# An antibody Fv against a C_GCAxxG_C_C family protein

The starting design was an antibody Fv docked against a helical face and adjoining loop of a C_GCAxxG_C_C family protein from Rhodospirillales. Every structure and binding effect described here was calculated, not measured. Residues are numbered sequentially along each chain.

Target sequence: MSERIETAIEIFGPENCNCSQAVAVAFGEDVGMEKPMAMDVARGFGGGIGRFGLTCGAVTGALMILGLKVSKDEPDEKKAKAKAYEMAGEFRTKFEARHGTMECKSLVGIDLSTEEGKKLNDEKKITRTLCPDFVRTAAEILDDMV

Starting design: VH: QVQLQESGPGLVAPSQSLSITCTVSGFLLILDNVNWVRQPPGKGLEWLGMIWGAGKTKYNSALKSRLSISKDNSKSQVFLKMNSLHTDDTARYYCARTRRGETDYWGQGTTLTVSS VL: DIVLTQSPASLSASVGETVTITCRASGNIFSLLAWYQQKQGKSPQLLVYSGSKLADGVPSRFSGSGSGTQYSLKINSLQPEDFGSYYCQHLGAKSSTFGGGTKLEIK

In silico complex, binder last:
């Protein structure tokens, strides 16, 4: 198990680090992104983009890392865009093979944007129970690609 | 300990429907995926479908019109239904758990015979 | 849909030999491929997942390799208990499929 994978899982938790921040911080150094920037850039992607249940934060954090990886490796902008889309497609295929979807609301089965969903989550620890697996998946896919 | 056990009717007449229940223990259905696979006598393995932890389902395209997979997370049960049975549906039917890309635990399977 | 072409369909080898079974996919499967052993009358047993990762408890004489569309299962120093059937499986985001199988017979 890569140290980066365990770091992402450890960072994700009640210490105010969302899934996107956890993935971005764990892999950021290897692609030239310091921890303060990774925390800042990824902050809004928790809860499926600000708790709206859209794309999972572990996925968006991983895509930020892949984008920086491409910029590091490919100076030609047209080729960089093509490579980034290719890597995003590979990431998506692998993530969806494990979890069936990248949509946060579907993955956790609750709507975090509502008071009812937030209360249910606090009560039953739904994201704390389920989301570590999504962070692990994203980190494992990145470990093979970065 | 992780276990999966299939329970089904054994013998069914053509044109009727199949219902098989996979009862699981040692893991949560909300965290892991469950596949259904069958094997006709003397032949290879054939994937029937999967239900993901999140509840999404996908099916073998050749059989999709006749298949339904559902689950009850609280009862630790996954259900396979197949309509309009043919004698060609005679097979051993398995459920199997997939975790982190590993299909590591299989049930013993239950035999279905479709015969008049 | 992805089609897996597994070869050979049958194979005979002696104890101590090294054998290789191949699985070719009709499109890139990103190493979303597993290998199974099945003894007659038994459930399949996982050998390899994610193209090359050895499942727990599987002897190190088994190994998986490949990428893209070409994958192989290698069995070094064949043992009498290795006879049986072998299957590759693609576990994709949209569907899954098995290869046609390989029956390994020990001479």
């Amino acid at each position: 198990m890569s140290e980066r994978i365990e770091t992402a899982i450890e960072i994700f938790g009640p210490e105010n680090c969302n899934c996107s921040q956890a993935v971005a911080v764990a892999f950021g150094e290897d692609v030239g992104m310091e921890k303060p920037m990774a925390m800042d850039v990824a902050r809004g992607f928790g809860g499926g983009i600000g708790r709206f249940g859209l794309t999972c934060g572990a996925v968006t954090g991983a895509l930020m890392i892949l984008g920086l990886k491409v910029s590091k490796d490919e100076p030609d902008e047209k080729k960089a865009k093509a490579k980034a889309y290719e890597m995003a497609g590979e990431f998506r295929t692998k993530f969806e093979a494990r979890h069936g979807t990248m949509e946060c609301k579907s993955l956790v089965g609750i709507d975090l944007s509502t008071e009812e969903g937030k209360k249910l989550n606090d009560e039953k620890k739904i994201t704390r129970t389920l989301c570590p697996d999504f962070v692990r998946t994203a980190a494992e896919i990145l470990d093979d690609m970065v | 300990q992780v276990q999966l056990q299939e329970s089904g009717p054994g013998l069914v007449a053509p044109s009727q429907s199949l219902s098989i229940t996979c009862t699981v223990s040692g893991f949560l259905l909300i965290l892991d995926n469950v596949n259904w696979v069958r094997q006709p006598p003397g032949k290879g393995l054939e994937w029937l479908g999967m239900i993901w932890g999140a509840g999404k389902t996908k099916y073998n395209s050749a059989l999709k019109s006749r298949l339904s997979i559902s689950k009850d997370n609280s009862k630790s049960q996954v259900f396979l239904k197949m309509n309009s049975l043919h004698t060609d549906d005679t097979a051993r039917y398995y459920c199997a758990r997939t975790r982190r890309g590993e299909t590591d635990y299989w049930g013993q399977g239950t035999t279905l015979t479709v015969s008049s | 849909d992805i089609v897996l072409t597994q070869s050979p369909a049958s194979l005979s080898a002696s104890v101590g030999e090294t054998v290789t079974i191949t699985c070719r996919a009709s499109g890139n499967i990103f190493s979303l491929l597993a290998w199974y052993q099945q003894k007659q009358g038994k459930s399949p047993q996982l050998l390899v997942y994610s193209g090359s990762k050895l499942a727990d408890g599987v002897p190190s004489r088994f190994s998986g390799s490949g990428s893209g569309t070409q994958y192989s299962l290698k069995i070094n120093s064949l043992q009498p208990e290795d006879f049986g059937s072998y299957y590759c499986q693609h576990l994709g985001a949209k569907s899954s499929t098995f290869g046609g199988g390989t029956k390994l017979e020990i001479k």

Light-chain Phe30, Leu32 and Ala93 lay along the target helix spanning Glu90 to Ala97. Heavy-chain Asn33, Trp52 and Lys56 hydrogen-bonded to the target backbone where that helix ends and turns into a loop at Gly100. On a neighboring target helix, heavy-chain Ile30 rested on Leu130, and heavy-chain Arg100 formed a salt bridge with Asp133 while lying close to the like-charged Arg136. This design served as the first lead.

## The light chain along the helix

The first variant combined light-chain Phe30→Leu and Ala93→Pro. The phenylalanine had covered target Glu90, Thr93 and Lys94, and the alanine had met Glu96. The pair was predicted to be neutral and was not kept. Leucine let go of target Lys94, proline added Thr93 and Ala97, and heavy-chain Trp52 gained a hydrogen bond to the backbone of target Arg98. Small gains and losses may have canceled.

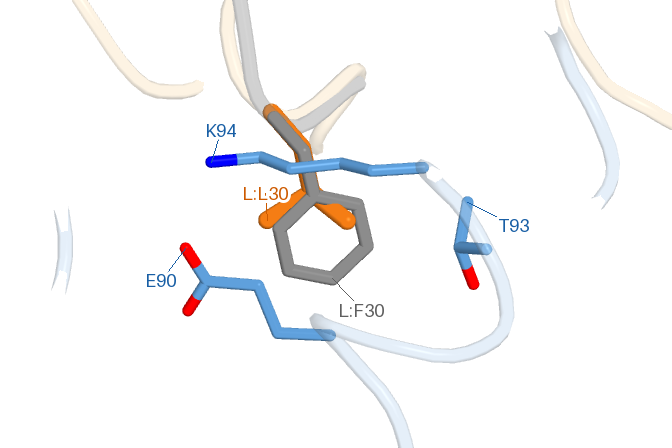
Light-chain Phe30→Leu beside target Glu90, Thr93 and Lys94, with the old side chain gray, the new one orange and the target's residues blue. Dashes in these pictures mark polar contacts in a single prediction; the text goes by what most predictions agree on, which may be fewer bonds.

Heavy-chain Ala54→Leu came next, with light-chain Leu32→Asn. The alanine, in CDR-H2, had only grazed target His99, Ser106 and Leu107, while the leucine sat on target Ala97. Predicted binding was much weaker, and no reliable pose emerged. A polar amide may be a poor partner for alanine's methyl group, though the branched heavy-chain replacement could also have been responsible.

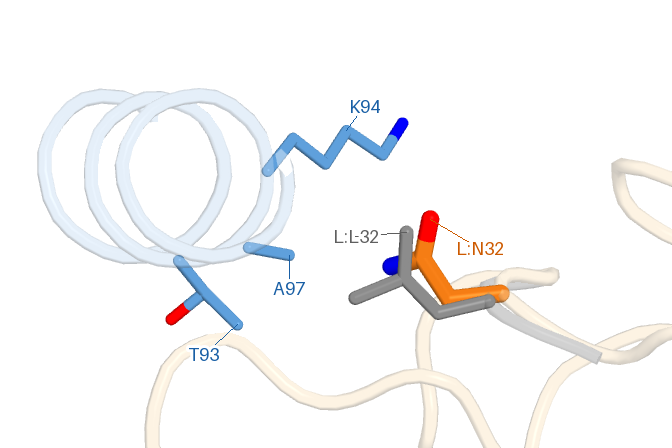
Light-chain Leu32→Asn near target Thr93, Lys94 and Ala97, with the variant superimposed on the earlier pose.

Another variant paired heavy-chain Ile30→Asp with light-chain Leu32→Gly, at residues that had lain against target Leu130 and Ala97, respectively. The calculation strongly disfavored it and could not place the antibody with confidence. Both replacements removed a hydrophobic side chain from a nonpolar partner, so either could plausibly account for the loss.

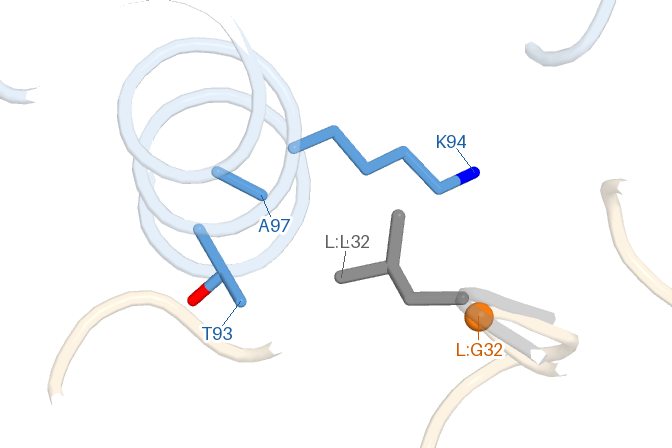
Light-chain Leu32→Gly, overlaid on the earlier pose, with target Thr93, Lys94 and Ala97.

Heavy-chain Leu31→Ile was then tried with light-chain Phe30→Glu. The leucine had brushed target Thr129, Leu130 and Asp133, and the phenylalanine lay over Glu90, Thr93 and Lys94. This variant came out far behind in the prediction, with its docking uncertain. A carboxylate beside target Glu90 seemed the likelier culprit, although the change in heavy-chain branching was not tested separately.

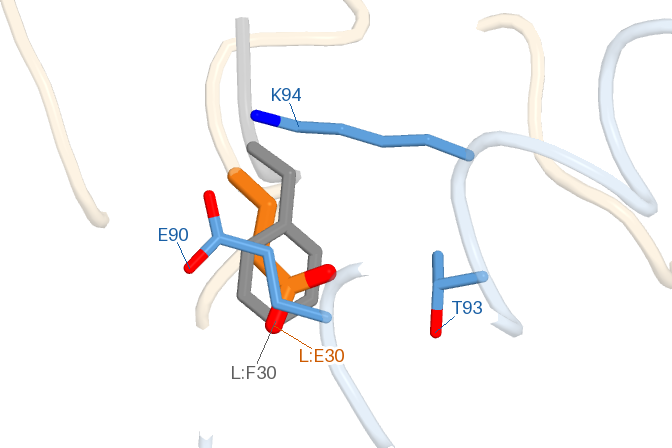
Light-chain Phe30→Glu with target Glu90, Thr93 and Lys94.

## CDR-H2 and the light chain around the helix end

Heavy-chain Ala54→Asn was combined with light-chain Ala93→Pro. The first alanine had sat just at the edge of target His99, Ser106 and Leu107, and the second against Glu96. Predicted binding was stronger, and this variant became the current lead.

The asparagine hydrogen-bonded to the backbone of target His99 and leaned on Leu107, while proline again spanned Thr93, Glu96 and Ala97. Heavy-chain Trp52 picked up the target Arg98 backbone, and heavy-chain Lys56 traded its hydrogen bond to target Gly100 for contact with Thr101. A small amide probably suits this exposed backbone, and proline may stiffen CDR-L3, but neither replacement could be credited alone.

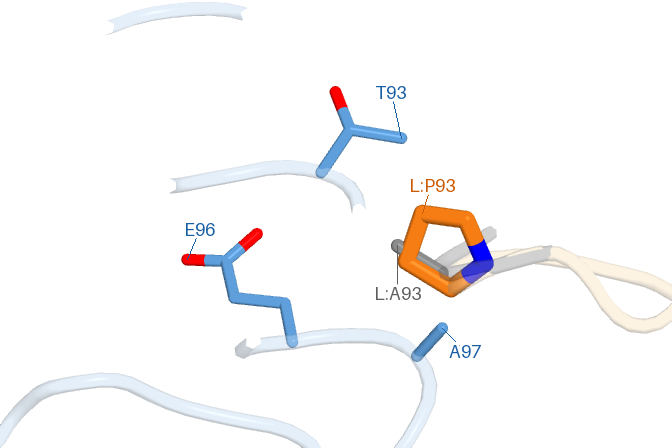
Light-chain Ala93→Pro against target Thr93, Glu96 and Ala97.

On that background came heavy-chain Trp52→Tyr and light-chain Phe30→Thr. Tryptophan had bonded to the backbone of target Ala97 and Arg98 and covered His99 and Gly100; phenylalanine now touched Glu90 and Thr93. The combination was predicted to be deleterious. Tyrosine bonded to the target backbone at Glu96 and Ala97 and lay along Arg98 to Gly100, and heavy-chain Lys56 recovered its bond to target Gly100. Threonine, however, scarcely reached the helix, suggesting that the hydrogen bonds could not make up for lost light-chain packing.

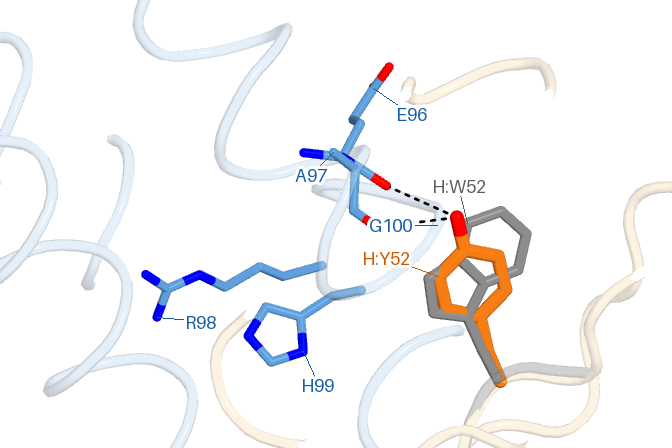
Heavy-chain Trp52→Tyr beside target Glu96, Ala97, Arg98, His99 and Gly100.

Heavy-chain Asn54→Arg and light-chain Pro93→Lys altered the residues engaging target His99 and Leu107, and target Thr93, Glu96 and Ala97, respectively. Predicted binding fell sharply, leaving no trustworthy model of the complex. Long, charged side chains may not fit where compact ones had nestled, even with target Glu96 available to the lysine.

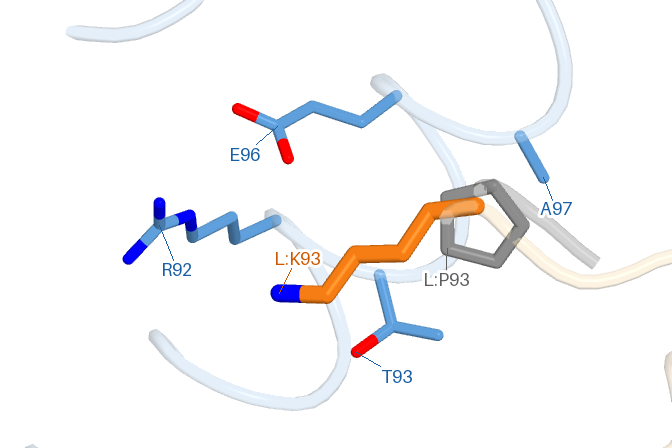
Light-chain Pro93→Lys with target Arg92, Thr93, Glu96 and Ala97.

Light-chain Leu32→Asp and Gly92→Ser both faced target Ala97, which the leucine contacted and the glycine only skimmed. The variant was heavily disfavored by the calculation, and its pose was unresolved. Burying a charge against alanine would be costly, and serine might also have crowded or reshaped CDR-L3.

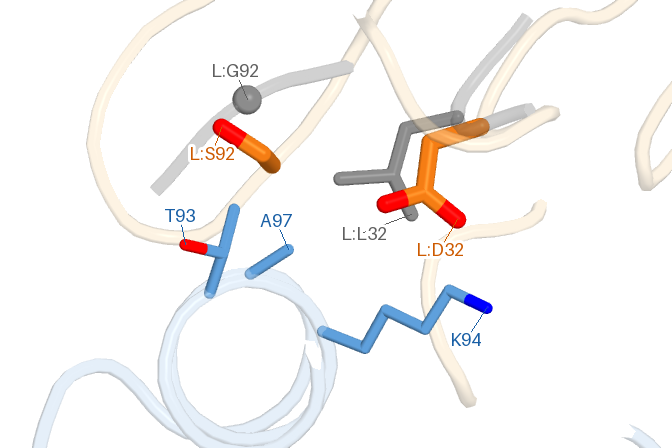
Light-chain Leu32→Asp and Gly92→Ser near target Thr93, Lys94 and Ala97, placed on the earlier pose.

Heavy-chain Trp52→Phe was paired with heavy-chain Lys56→Ile. The tryptophan had bonded to the backbone of target Ala97 and Arg98 and covered His99 and Gly100, while lysine lay on Gly100 and Thr101. This variant came out ahead in the prediction and took over as the current lead.

Phenylalanine lay against target Arg98, His99 and Gly100 without hydrogen bonding, and isoleucine kept the lysine's partners. Glycine leaves its backbone accessible, so a flat ring and a less flexible, uncharged neighbor may have covered it at a lower cost in desolvation. The tryptophan's hydrogen bonds were evidently dispensable in this pairing.

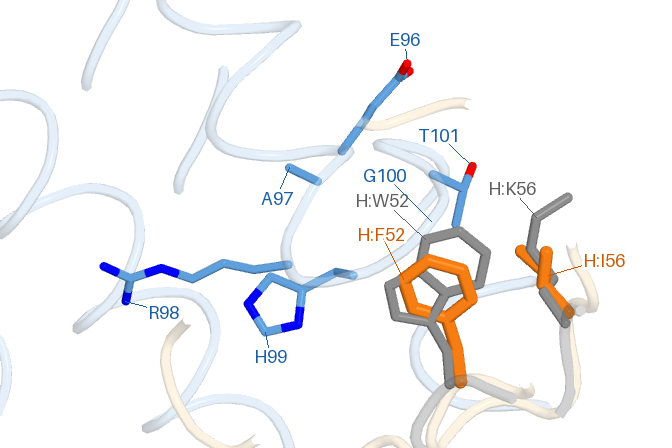
Heavy-chain Trp52→Phe and Lys56→Ile along target Glu96 to Thr101.

## CDR-H3 and the light-chain loops

Heavy-chain Arg100→Gly was tried with light-chain Phe30→Leu. By then the arginine lay against target Arg136 without its original salt bridge, and the phenylalanine still met Glu90 and Thr93. Predicted binding was essentially unchanged, so the current lead stood. Glycine made only glancing contact with target Arg98, leucine kept the phenylalanine's partners, and light-chain Leu32 lost a contact it had acquired with target Lys94. Relief of charge repulsion may have offset the lost packing.

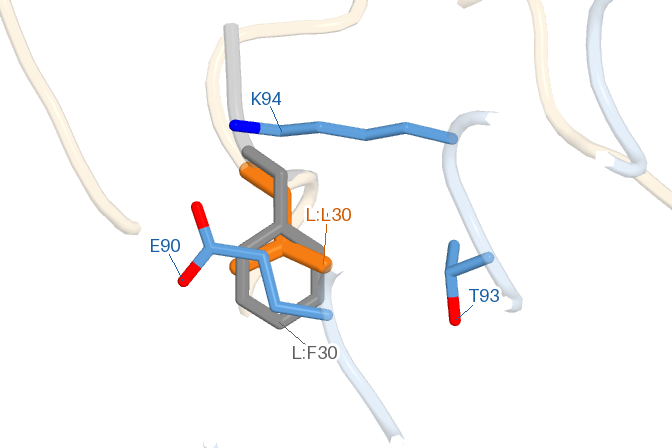
Light-chain Phe30→Leu next to target Glu90, Thr93 and Lys94.

Light-chain Phe30→Leu then accompanied light-chain Pro93→Leu, replacing the ring on target Glu90 and Thr93 and the proline on Thr93, Glu96 and Ala97. The calculation disfavored this variant. Light-chain Leu30 retained the phenylalanine's contacts, but light-chain Leu93 and Leu32 both lost target Ala97. Because Phe30→Leu had appeared in neutral pairs, losing the compact proline was the more probable cause.

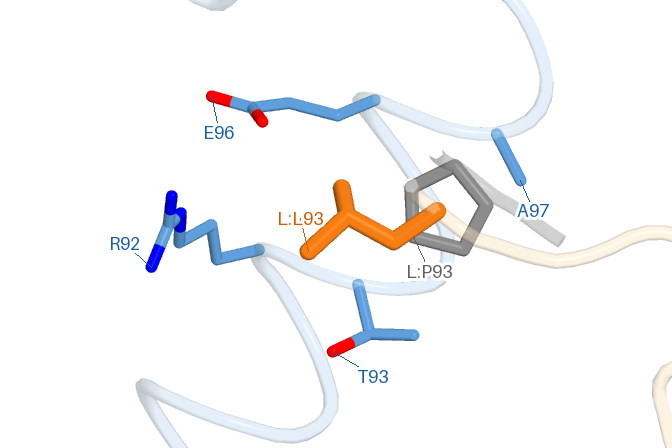
Light-chain Pro93→Leu with target Arg92, Thr93, Glu96 and Ala97.

Light-chain Phe30→Ala and Leu91→Arg changed the residue covering target Glu90 and Thr93 and one only just reaching Ala97. Here predicted binding was weaker. Alanine merely grazed target Lys94, arginine stayed marginal, and light-chain Leu32 came away from target Ala97. As with threonine, a short side chain at light-chain position 30 probably left the helix poorly covered, though arginine may have contributed.

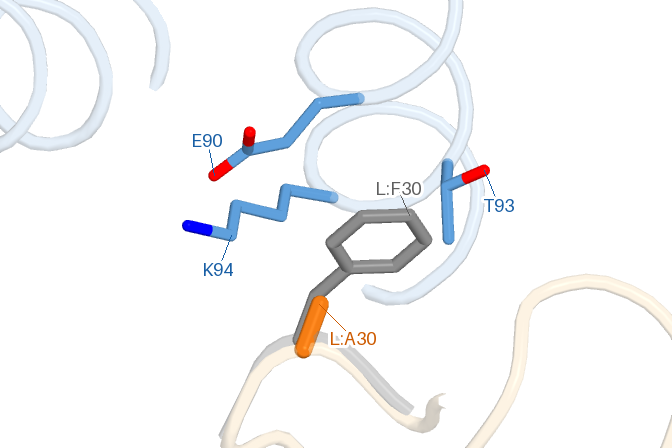
Light-chain Phe30→Ala facing target Glu90, Thr93 and Lys94.

Light-chain Leu32→Pro was combined with light-chain Leu91→Phe. The former leucine had rested on target Lys94 and Ala97, and the latter at the fringe of Ala97. The pair was predicted to be severely deleterious, and no dependable pose was found. Proline may have distorted CDR-L1 while removing leucine's reach, or the added ring may have crowded the site.

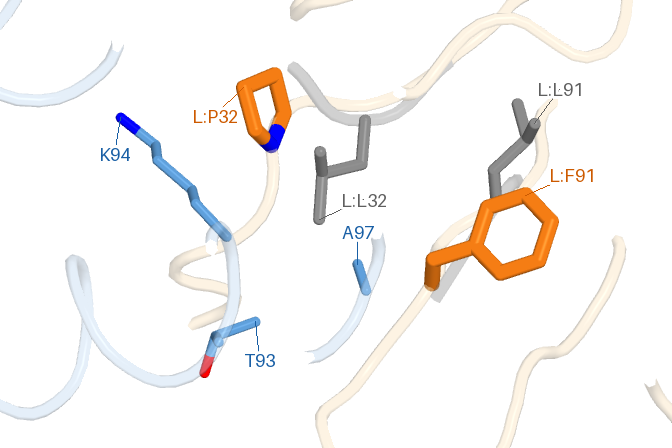
Light-chain Leu32→Pro and Leu91→Phe near target Thr93, Lys94 and Ala97.

## CDR-H2 over the target loop

Heavy-chain Phe52→Ile and Ile56→Val trimmed the side chains lying on target Arg98 to Gly100 and on Gly100 and Thr101, respectively. The variant came out behind in the prediction. Isoleucine held only target His99, valine hardly reached Gly100, and heavy-chain Ile30 lost target Leu130. Heavy-chain Lys58 gained a hydrogen bond to the backbone of target Ala97, which apparently did not compensate for the thinner coverage.

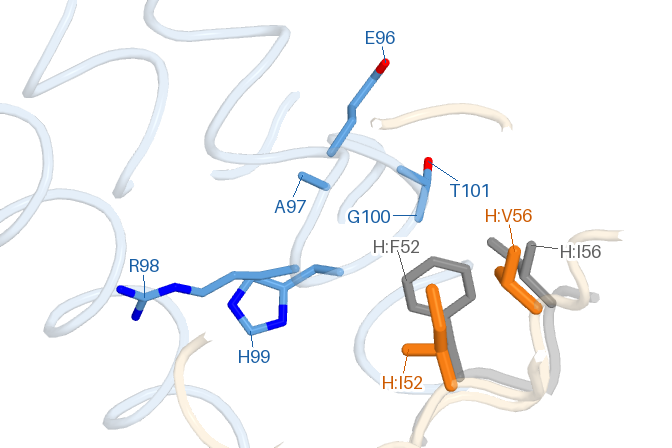
Heavy-chain Phe52→Ile and Ile56→Val along target Glu96 to Thr101.

## What this surface asks of a binder

The best design carried heavy-chain Trp52→Phe, Ala54→Asn and Lys56→Ile with light-chain Ala93→Pro. Its predicted binding was much stronger than that of the starting design, and its interface was modeled with confidence.

Final design: VH: QVQLQESGPGLVAPSQSLSITCTVSGFLLILDNVNWVRQPPGKGLEWLGMIFGNGITKYNSALKSRLSISKDNSKSQVFLKMNSLHTDDTARYYCARTRRGETDYWGQGTTLTVSS VL: DIVLTQSPASLSASVGETVTITCRASGNIFSLLAWYQQKQGKSPQLLVYSGSKLADGVPSRFSGSGSGTQYSLKINSLQPEDFGSYYCQHLGPKSSTFGGGTKLEIK

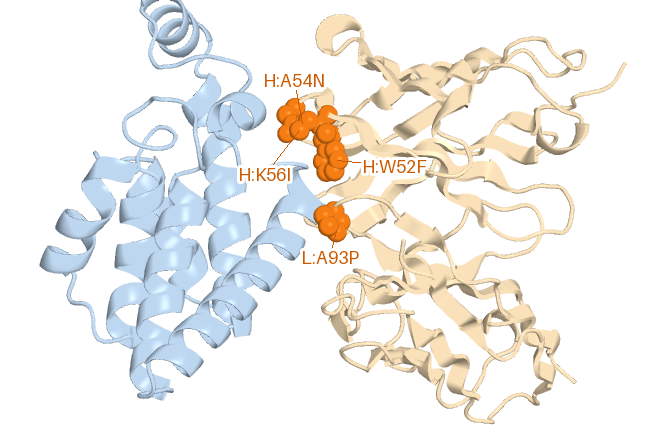
The whole final complex, with the target pale blue, the binder pale orange and side chains that differ from the start as orange spheres.

The predictions favored close, mostly nonpolar coverage of the target from Glu90 to Thr101, although replacements always came in pairs, so individual preferences remain inferences. Along the helix, light-chain position 30 did best with a sizable hydrophobe, phenylalanine or leucine, and position 93 with proline. Every variant that replaced light-chain Leu32, over target Ala97, fared far worse.

At the helix end and loop, the calculations preferred heavy-chain Phe52 and Ile56 for coverage, with Asn54 bonding to the backbone of target His99. Heavy-chain Asn33 on the target Arg98 backbone and heavy-chain Ile30 on target Leu130 remained from the start, whereas heavy-chain Arg100 appeared dispensable. The changes to avoid, by these predictions, were shrinking the main hydrophobic contacts, introducing charges along the target helix, and putting bulkier side chains where asparagine and proline fitted closely.